Interviewer: The target is an Lrp/AsnC family transcriptional regulator from a Candidatus Bathyarchaeota archaeon: MPILDEVDAKIINILKKDSRTPFTEIASTLGVSDSTIHVRLKKLKDDGILRGYTLDINEELMGKKIHGLAMINVNLGHLDEVVSALMRKESVIRIYETHGANDLIALINARDLDELREVLIEIRKTENIASTALTTILKIWK

The starting nanobody, numbered sequentially, is: QVQLVESGGGLVQVGGSLRLSCVVSGSVSDIKLAGWYRQAPGKRREMVADIFSSGKTNYAGSVKGRFTISRDNAKKTSYLQMNNVKPEDTGVYYCRLISYYGYWGQGTQVTVSS

Predicted complex (target, then binder):
Amino acid sequence: MPILDEVDAKIINILKKDSRTPFTEIASTLGVSDSTIHVRLKKLKDDGILRGYTLDINEELMGKKIHGLAMINVNLGHLDEVVSALMRKESVIRIYETHGANDLIALINARDLDELREVLIEIRKTENIASTALTTILKIWK
Amino acid sequence: QVQLVESGGGLVQVGGSLRLSCVVSGSVSDIKLAGWYRQAPGKRREMVADIFSSGKTNYAGSVKGRFTISRDNAKKTSYLQMNNVKPEDTGVYYCRLISYYGYWGQGTQVTVSS
Repeated sequence: MPILDEVDAKIINILKKDSRTPFTEIASTLGVSDSTIHVRLKKLKDDGILRGYTLDINEELMGKKIHGLAMINVNLGHLDEVVSALMRKESVIRIYETHGANDLIALINARDLDELREVLIEIRKTENIASTALTTILKIWK
Repeated sequence: QVQLVESGGGLVQVGGSLRLSCVVSGSVSDIKLAGWYRQAPGKRREMVADIFSSGKTNYAGSVKGRFTISRDNAKKTSYLQMNNVKPEDTGVYYCRLISYYGYWGQGTQVTVSS
């Protein structure tokens, strides 16, 4: 398992607040060299702690206004096949393997209810899905 | 930055063989699924084969028994061995990689000639 020290944690904390913080500013704040920041960020990426940088986009303003959770149960012994099929669907943005009442939970983004319905129909057509239930997300508070 | 680089494409005779490679450049961890897609002229992109980190594989019906996907986790490389190729296998072959994010390669042309 990767080990974080205090410098690593402080770098992460600064970048969580503003990932565009210049390395010179991070280095000055922490009392270390710019090259130390570079080395530590590469370590964090290589260890898989820092997965990358991306944009936090308001999907509603971009036209993806509908979010859903599909609770999915799969036929015994067929989890990998179903996961593979779901991973291919662009409207499925996250897939969670869960313990409990469901085998999988899929997060779906769609432009409207018609698209959400189409995605759900495609999921239901996937071979070896035993059951699905859809919960529409009404509002994302945080 | 993560880039997927395909190689091994080109011209191949009907019934022949070709091996495609996909190498990841940049820092990527926890590759859950590696796969190959293809797109023929005027057609939609379709899945050809994929392989989970566990080694389990899936194939499109049209290539099952002829194509073999494999991966080398140490080299962060996936391979598509194409045997007994047919004219309908002609197209641009794209590497796909899914970790926390999904990535596509630029594509490599495969042309099957009689």

Designer: All structures and binding effects here are model predictions, so experiments might show otherwise.

Interviewer: What does D50T do in the binder's CDR2?

Designer: The starting design has no reliable placement, so D50's partners are unknown. This candidate scores below it. Its placement is also uncertain, leaving no contacts to explain why.

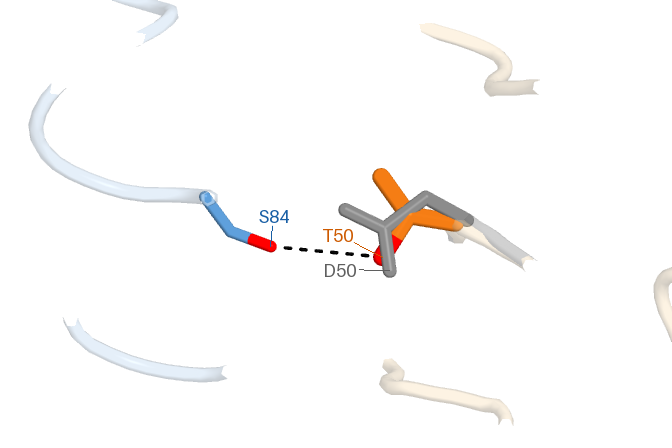
D50T near target S84, with the old binder overlaid on the new pose, the old side chain gray, the new orange and target residues blue. Throughout, dashed lines are the polar contacts of just the one model drawn; the discussion ignores those that don't recur across predictions.

Interviewer: And Y101N, in CDR3?

Designer: Y101's partners are equally unclear. The replacement is predicted to be deleterious, again without a trustworthy pose, so the starting design remains the incumbent.

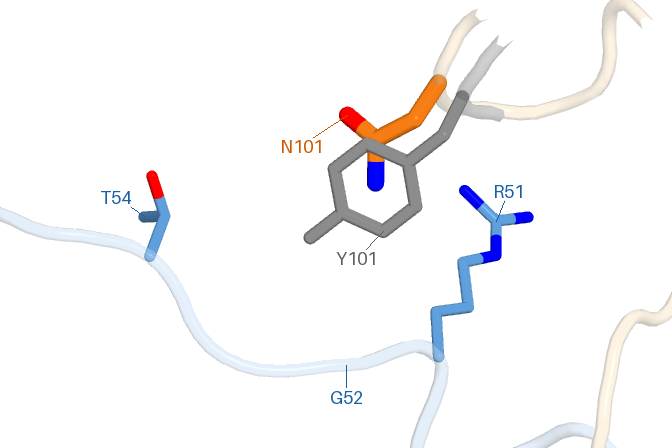
Y101N beside target R51, G52 and T54.

Interviewer: How about F52P, in CDR2?

Designer: F52 has no assignable contacts. The calculation favors proline, making this the incumbent. A defined pose emerges, with P52 grazing target S84. Proline may help by restraining the loop or removing bulk.

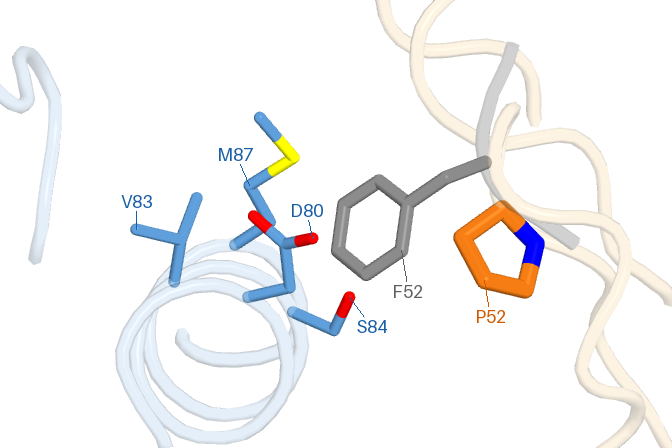
F52P with target D80, V83, S84 and M87.

Interviewer: What about K32R+D50T+I98V+Y101N?

Designer: Binder K32 in CDR1 and I98 in CDR3 rest on target M87. D50 lies against target R88 in a salt bridge, and Y101 brushes target T54 and R94. The candidate is superior by the score, and all four replacements carry forward.

R32, V98 and T50 keep the packing, without that salt bridge, while N101 hydrogen-bonds to target R94. In the framework, Y37 gains a hydrogen bond to target R88's backbone, and R44 pairs with target E118 while approaching the like-charged R111. Binder K56 loses its salt bridge to target E81. No single replacement earns the credit, and since D50T and Y101N each scored lower alone, context probably matters.

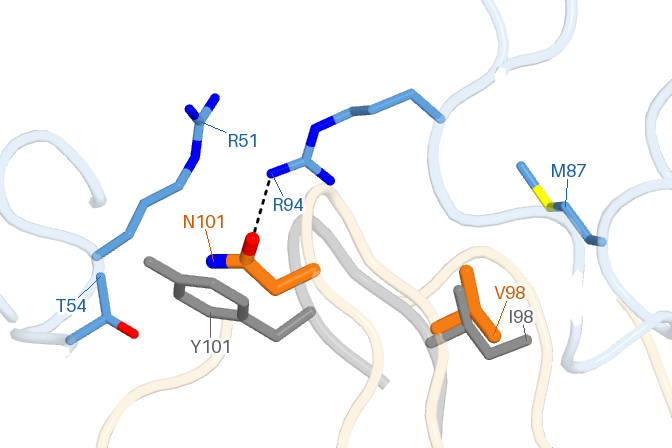
Y101N and I98V with target R51, T54, M87 and R94.

Interviewer: How does T50D+P52L+N58F+N101R fare?

Designer: In CDR2, T50 and N58 contact target R88 and P52 skims S84, while CDR3's N101 bonds to target R94. The candidate scores far below the incumbent. Its pose becomes uncertain, obscuring which replacement is responsible.

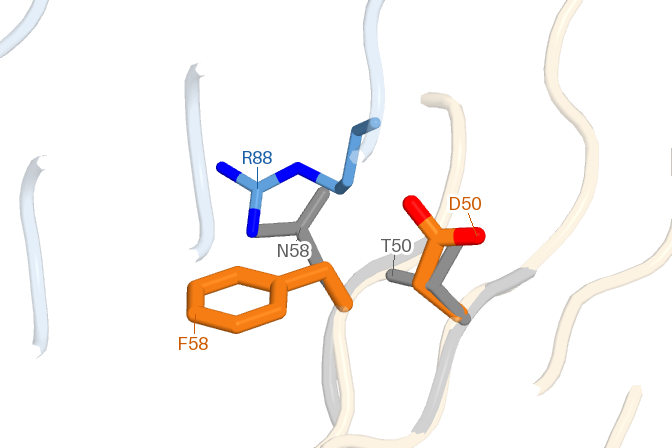
N58F and T50D near target R88, overlaid on the earlier pose.

Interviewer: And N58F alone?

Designer: N58 sits against target R88. Phenylalanine is predicted to stabilize the complex and joins the incumbent. It meets the same arginine, plausibly offering a broader surface to its flat guanidinium group and aliphatic stem.

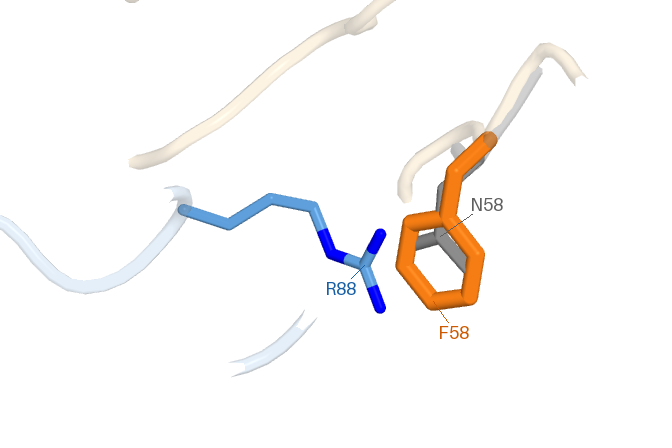
N58F beside target R88.

Interviewer: What happens with S54R, in CDR2?

Designer: S54 has no consistent partner. The replacement is predicted to be neutral and is not kept. R54 forms a salt bridge with target D80, perhaps offset by the cost of desolvating and immobilizing it.

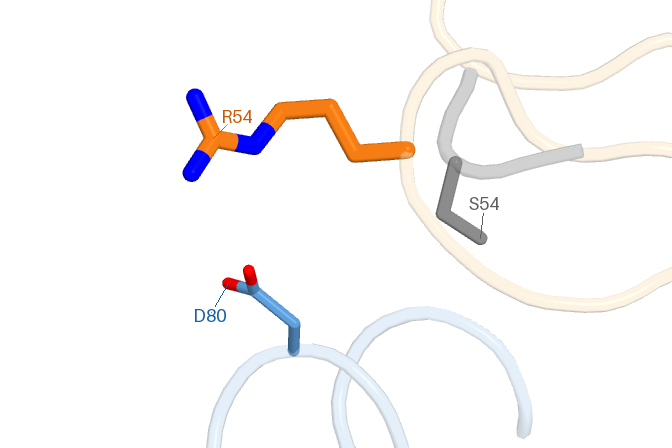
S54R beside target D80.

Interviewer: What of T50D+P52F+Y100N+G102N?

Designer: T50 meets target R88, and P52 grazes S84. In CDR3, Y100 lies against target R51 and R94, with a backbone hydrogen bond to the latter, while G102 lacks a steady partner. The calculation strongly disfavors this candidate. No dependable pose remains, and losing the tyrosine's packing is one possible cause.

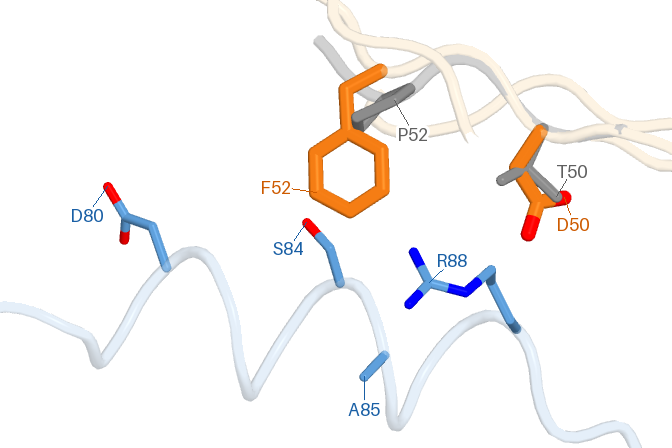
P52F and T50D near target D80, S84, A85 and R88, overlaid on the earlier pose.

Interviewer: And T50V?

Designer: T50 rests on target R88. Valine is far inferior by the score, and the binder's placement becomes unclear. The side chains are similar in shape, suggesting that threonine's hydroxyl matters, although no hydrogen bond to the target is evident.

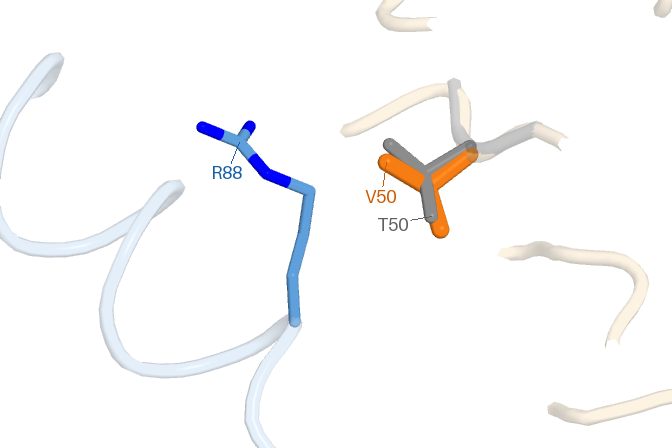
T50V near target R88, overlaid on the earlier pose.

Interviewer: What does S29Q+F58L+R96K+Y103S give?

Designer: CDR1's S29 brushes target G48, and F58 contacts R88. In CDR3, R96 hydrogen-bonds to target M87's backbone and Y103 skims R51. The set is predicted to be strongly deleterious. The pose is unresolved; lysine may fail to reproduce arginine's bond, but that change is not isolated.

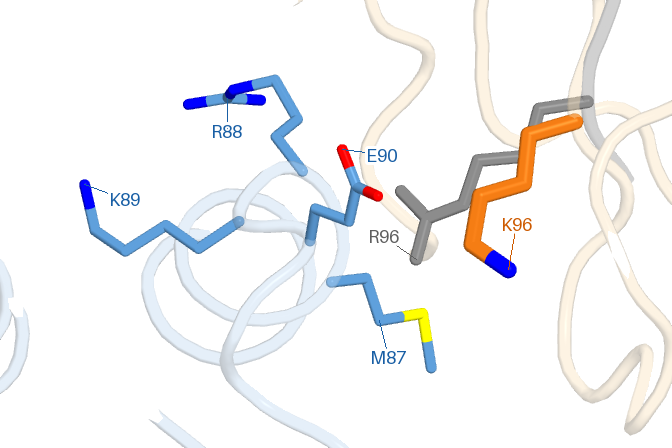
R96K near target M87, R88, K89 and E90, overlaid on the earlier pose.

Interviewer: How about L33Y+P52S+F58L+N101D?

Designer: CDR1's L33 lies on target M87, while the other three meet target S84, R88 and R94, respectively. This scores far below the incumbent, with no reliable placement. Crowding at M87 or losing the ring beside R88 could contribute.

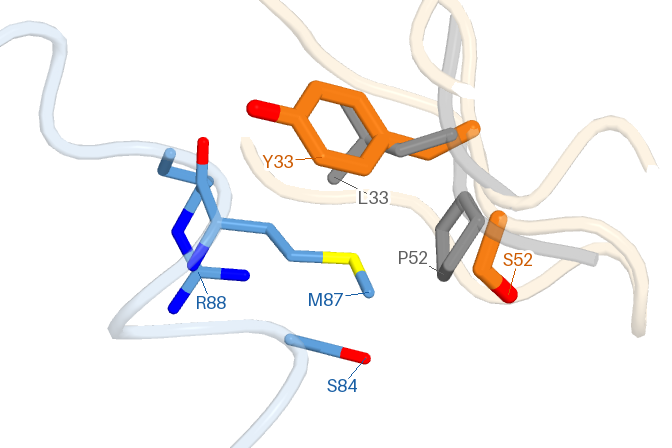
L33Y and P52S near target S84, M87 and R88, overlaid on the earlier pose.

Interviewer: What about the reversion R32K?

Designer: R32 leans on target M87. The candidate scores about level with the incumbent, so arginine stays. Lysine makes the same contact, suggesting that either long, basic side chain serves.

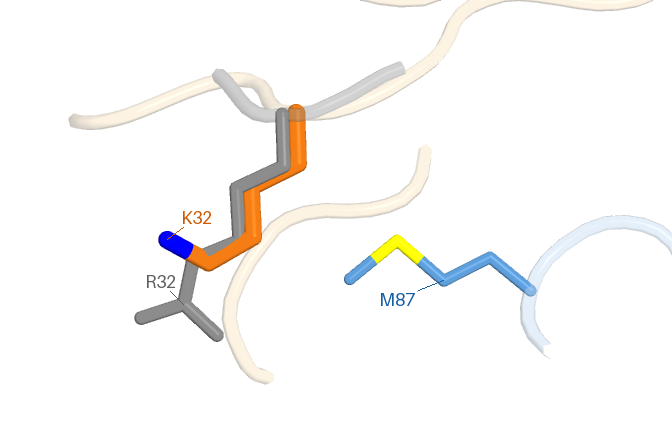
R32K beside target M87.

Interviewer: And R32K+T50D+P52F+V98I?

Designer: R32 and V98 contact target M87, T50 meets R88, and P52 lightly touches S84. Restoring these starting residues is predicted to destabilize the complex greatly. The pose turns uncertain. Given the earlier single replacements, losing proline is a likelier cause than R32K, though the others may contribute.

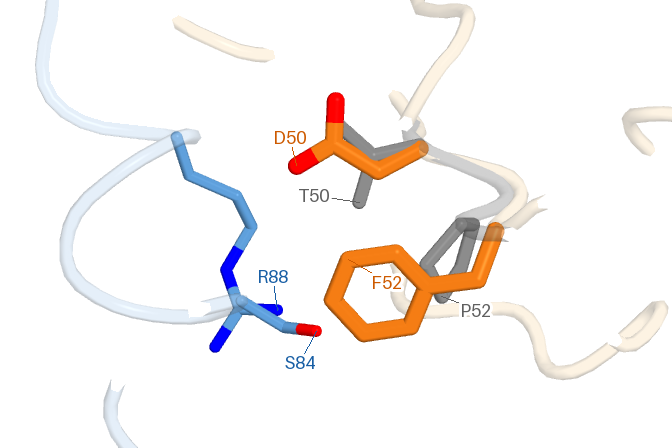
P52F and T50D near target S84 and R88, overlaid on the earlier pose.

Interviewer: How does R32K+L33A+T50D+N101R compare?

Designer: R32 and L33 lie against target M87, T50 against R88, and N101 bonds to R94. The candidate is far inferior by the score and cannot be placed reliably. Alanine may sacrifice packing, and R101 may repel target R94, but these effects cannot be separated.

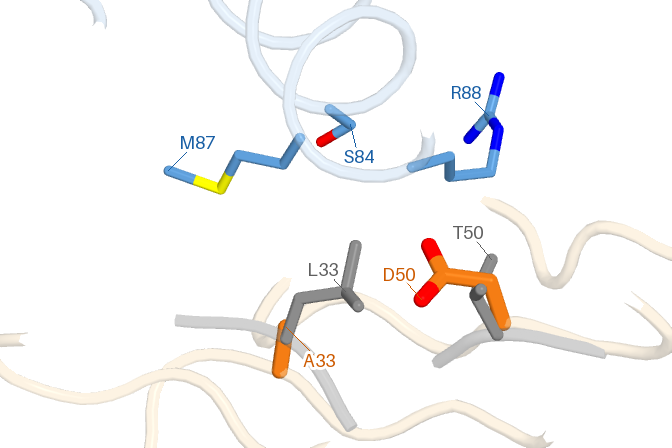
T50D and L33A near target S84, M87 and R88, overlaid on the earlier pose.

Interviewer: What does F58W do?

Designer: F58 rests against target R88. Tryptophan is predicted to be neutral, so phenylalanine remains. W58 keeps the contact, and binder R96 gains a hydrogen bond to R88's backbone. Either ring apparently suffices.

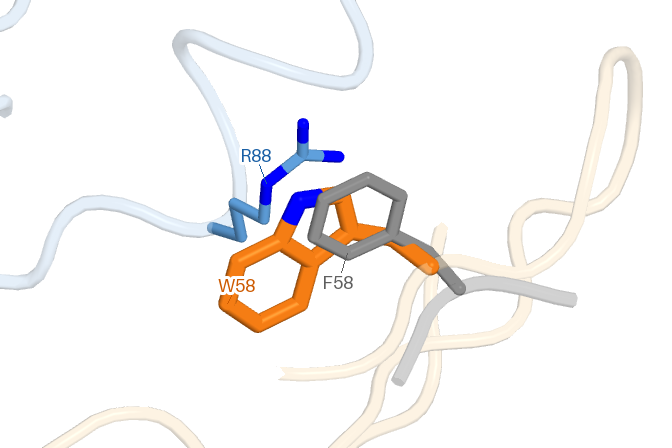
F58W beside target R88.

Interviewer: And V98W?

Designer: V98 sits on target M87. Tryptophan is heavily disfavored by the calculation, and no clear pose survives. Valine and isoleucine can both make this contact, so the indole is probably too bulky.

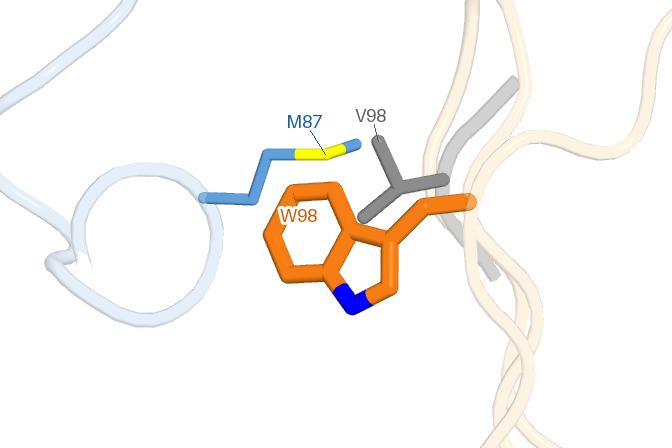
V98W near target M87.

Interviewer: What comes of S27D+S29Y+T50V+F58Q?

Designer: CDR1's S27 contacts target K45 and hydrogen-bonds to D46, S29 grazes G48, and T50 and F58 meet R88. The candidate scores far below the incumbent, with its placement unresolved. T50V alone already causes a large drop, and aspartate beside target D46 might add repulsion.

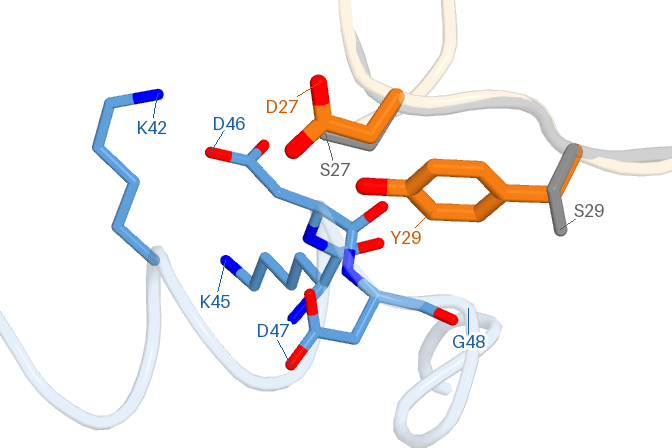
S27D and S29Y near target K45, D46 and G48, overlaid on the earlier pose.

Interviewer: What about T50E?

Designer: T50 lies against the target's positively charged R88. Glutamate is predicted to be strongly deleterious. With no dependable pose the reason is uncertain, but its length or the cost of burying a charge may outweigh any attraction.

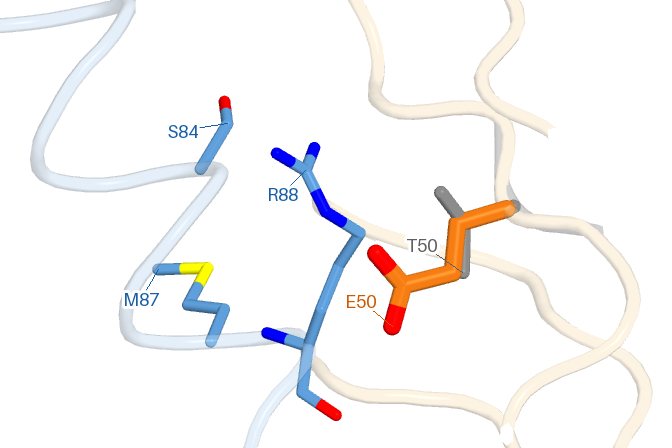
T50E near target S84, M87 and R88, overlaid on the earlier pose.

Interviewer: Which design comes out best overall?

Designer: The one carrying K32R+D50T+F52P+N58F+I98V+Y101N. It scores far above the start, with moderate confidence in its predicted interface. Its sequence is: QVQLVESGGGLVQVGGSLRLSCVVSGSVSDIRLAGWYRQAPGKRREMVATIPSSGKTFYAGSVKGRFTISRDNAKKTSYLQMNNVKPEDTGVYYCRLVSYNGYWGQGTQVTVSS

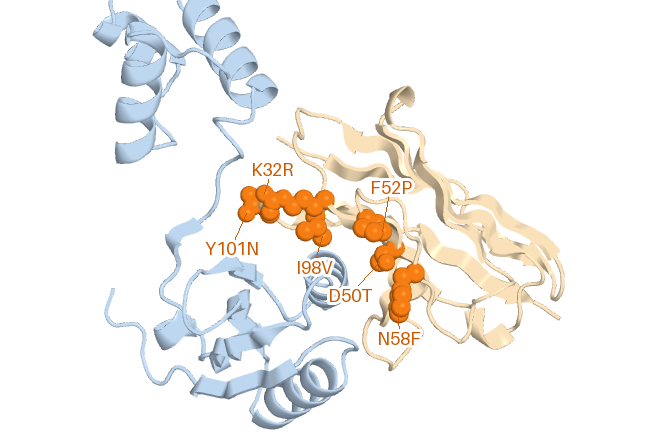
The final complex, with the target pale blue, the binder pale orange and side chains differing from the start as orange spheres.

Interviewer: What does this target want from a binder?

Designer: The predictions favor close packing around target M87 and R88. Against M87, that means arginine or lysine at binder position 32, with modest aliphatic side chains at 33 and 98. Against R88, it means threonine at 50 and an aromatic ring at 58. Proline is favored at 52 despite its minimal contact.

Polar contacts surround this core, though their individual worth is less certain. Binder R96 and Y37 bond to the backbone of target M87 and R88, binder Y100 and N101 engage target R94, and binder S27 bonds to target D46. From the framework, R44 pairs with target E118, while R45 and W104 meet target E90.

In this setting, the predictions disfavor valine or glutamate at binder position 50 and tryptophan at 98. They show no clear reward for an extra salt bridge from 54 or a larger ring at 58.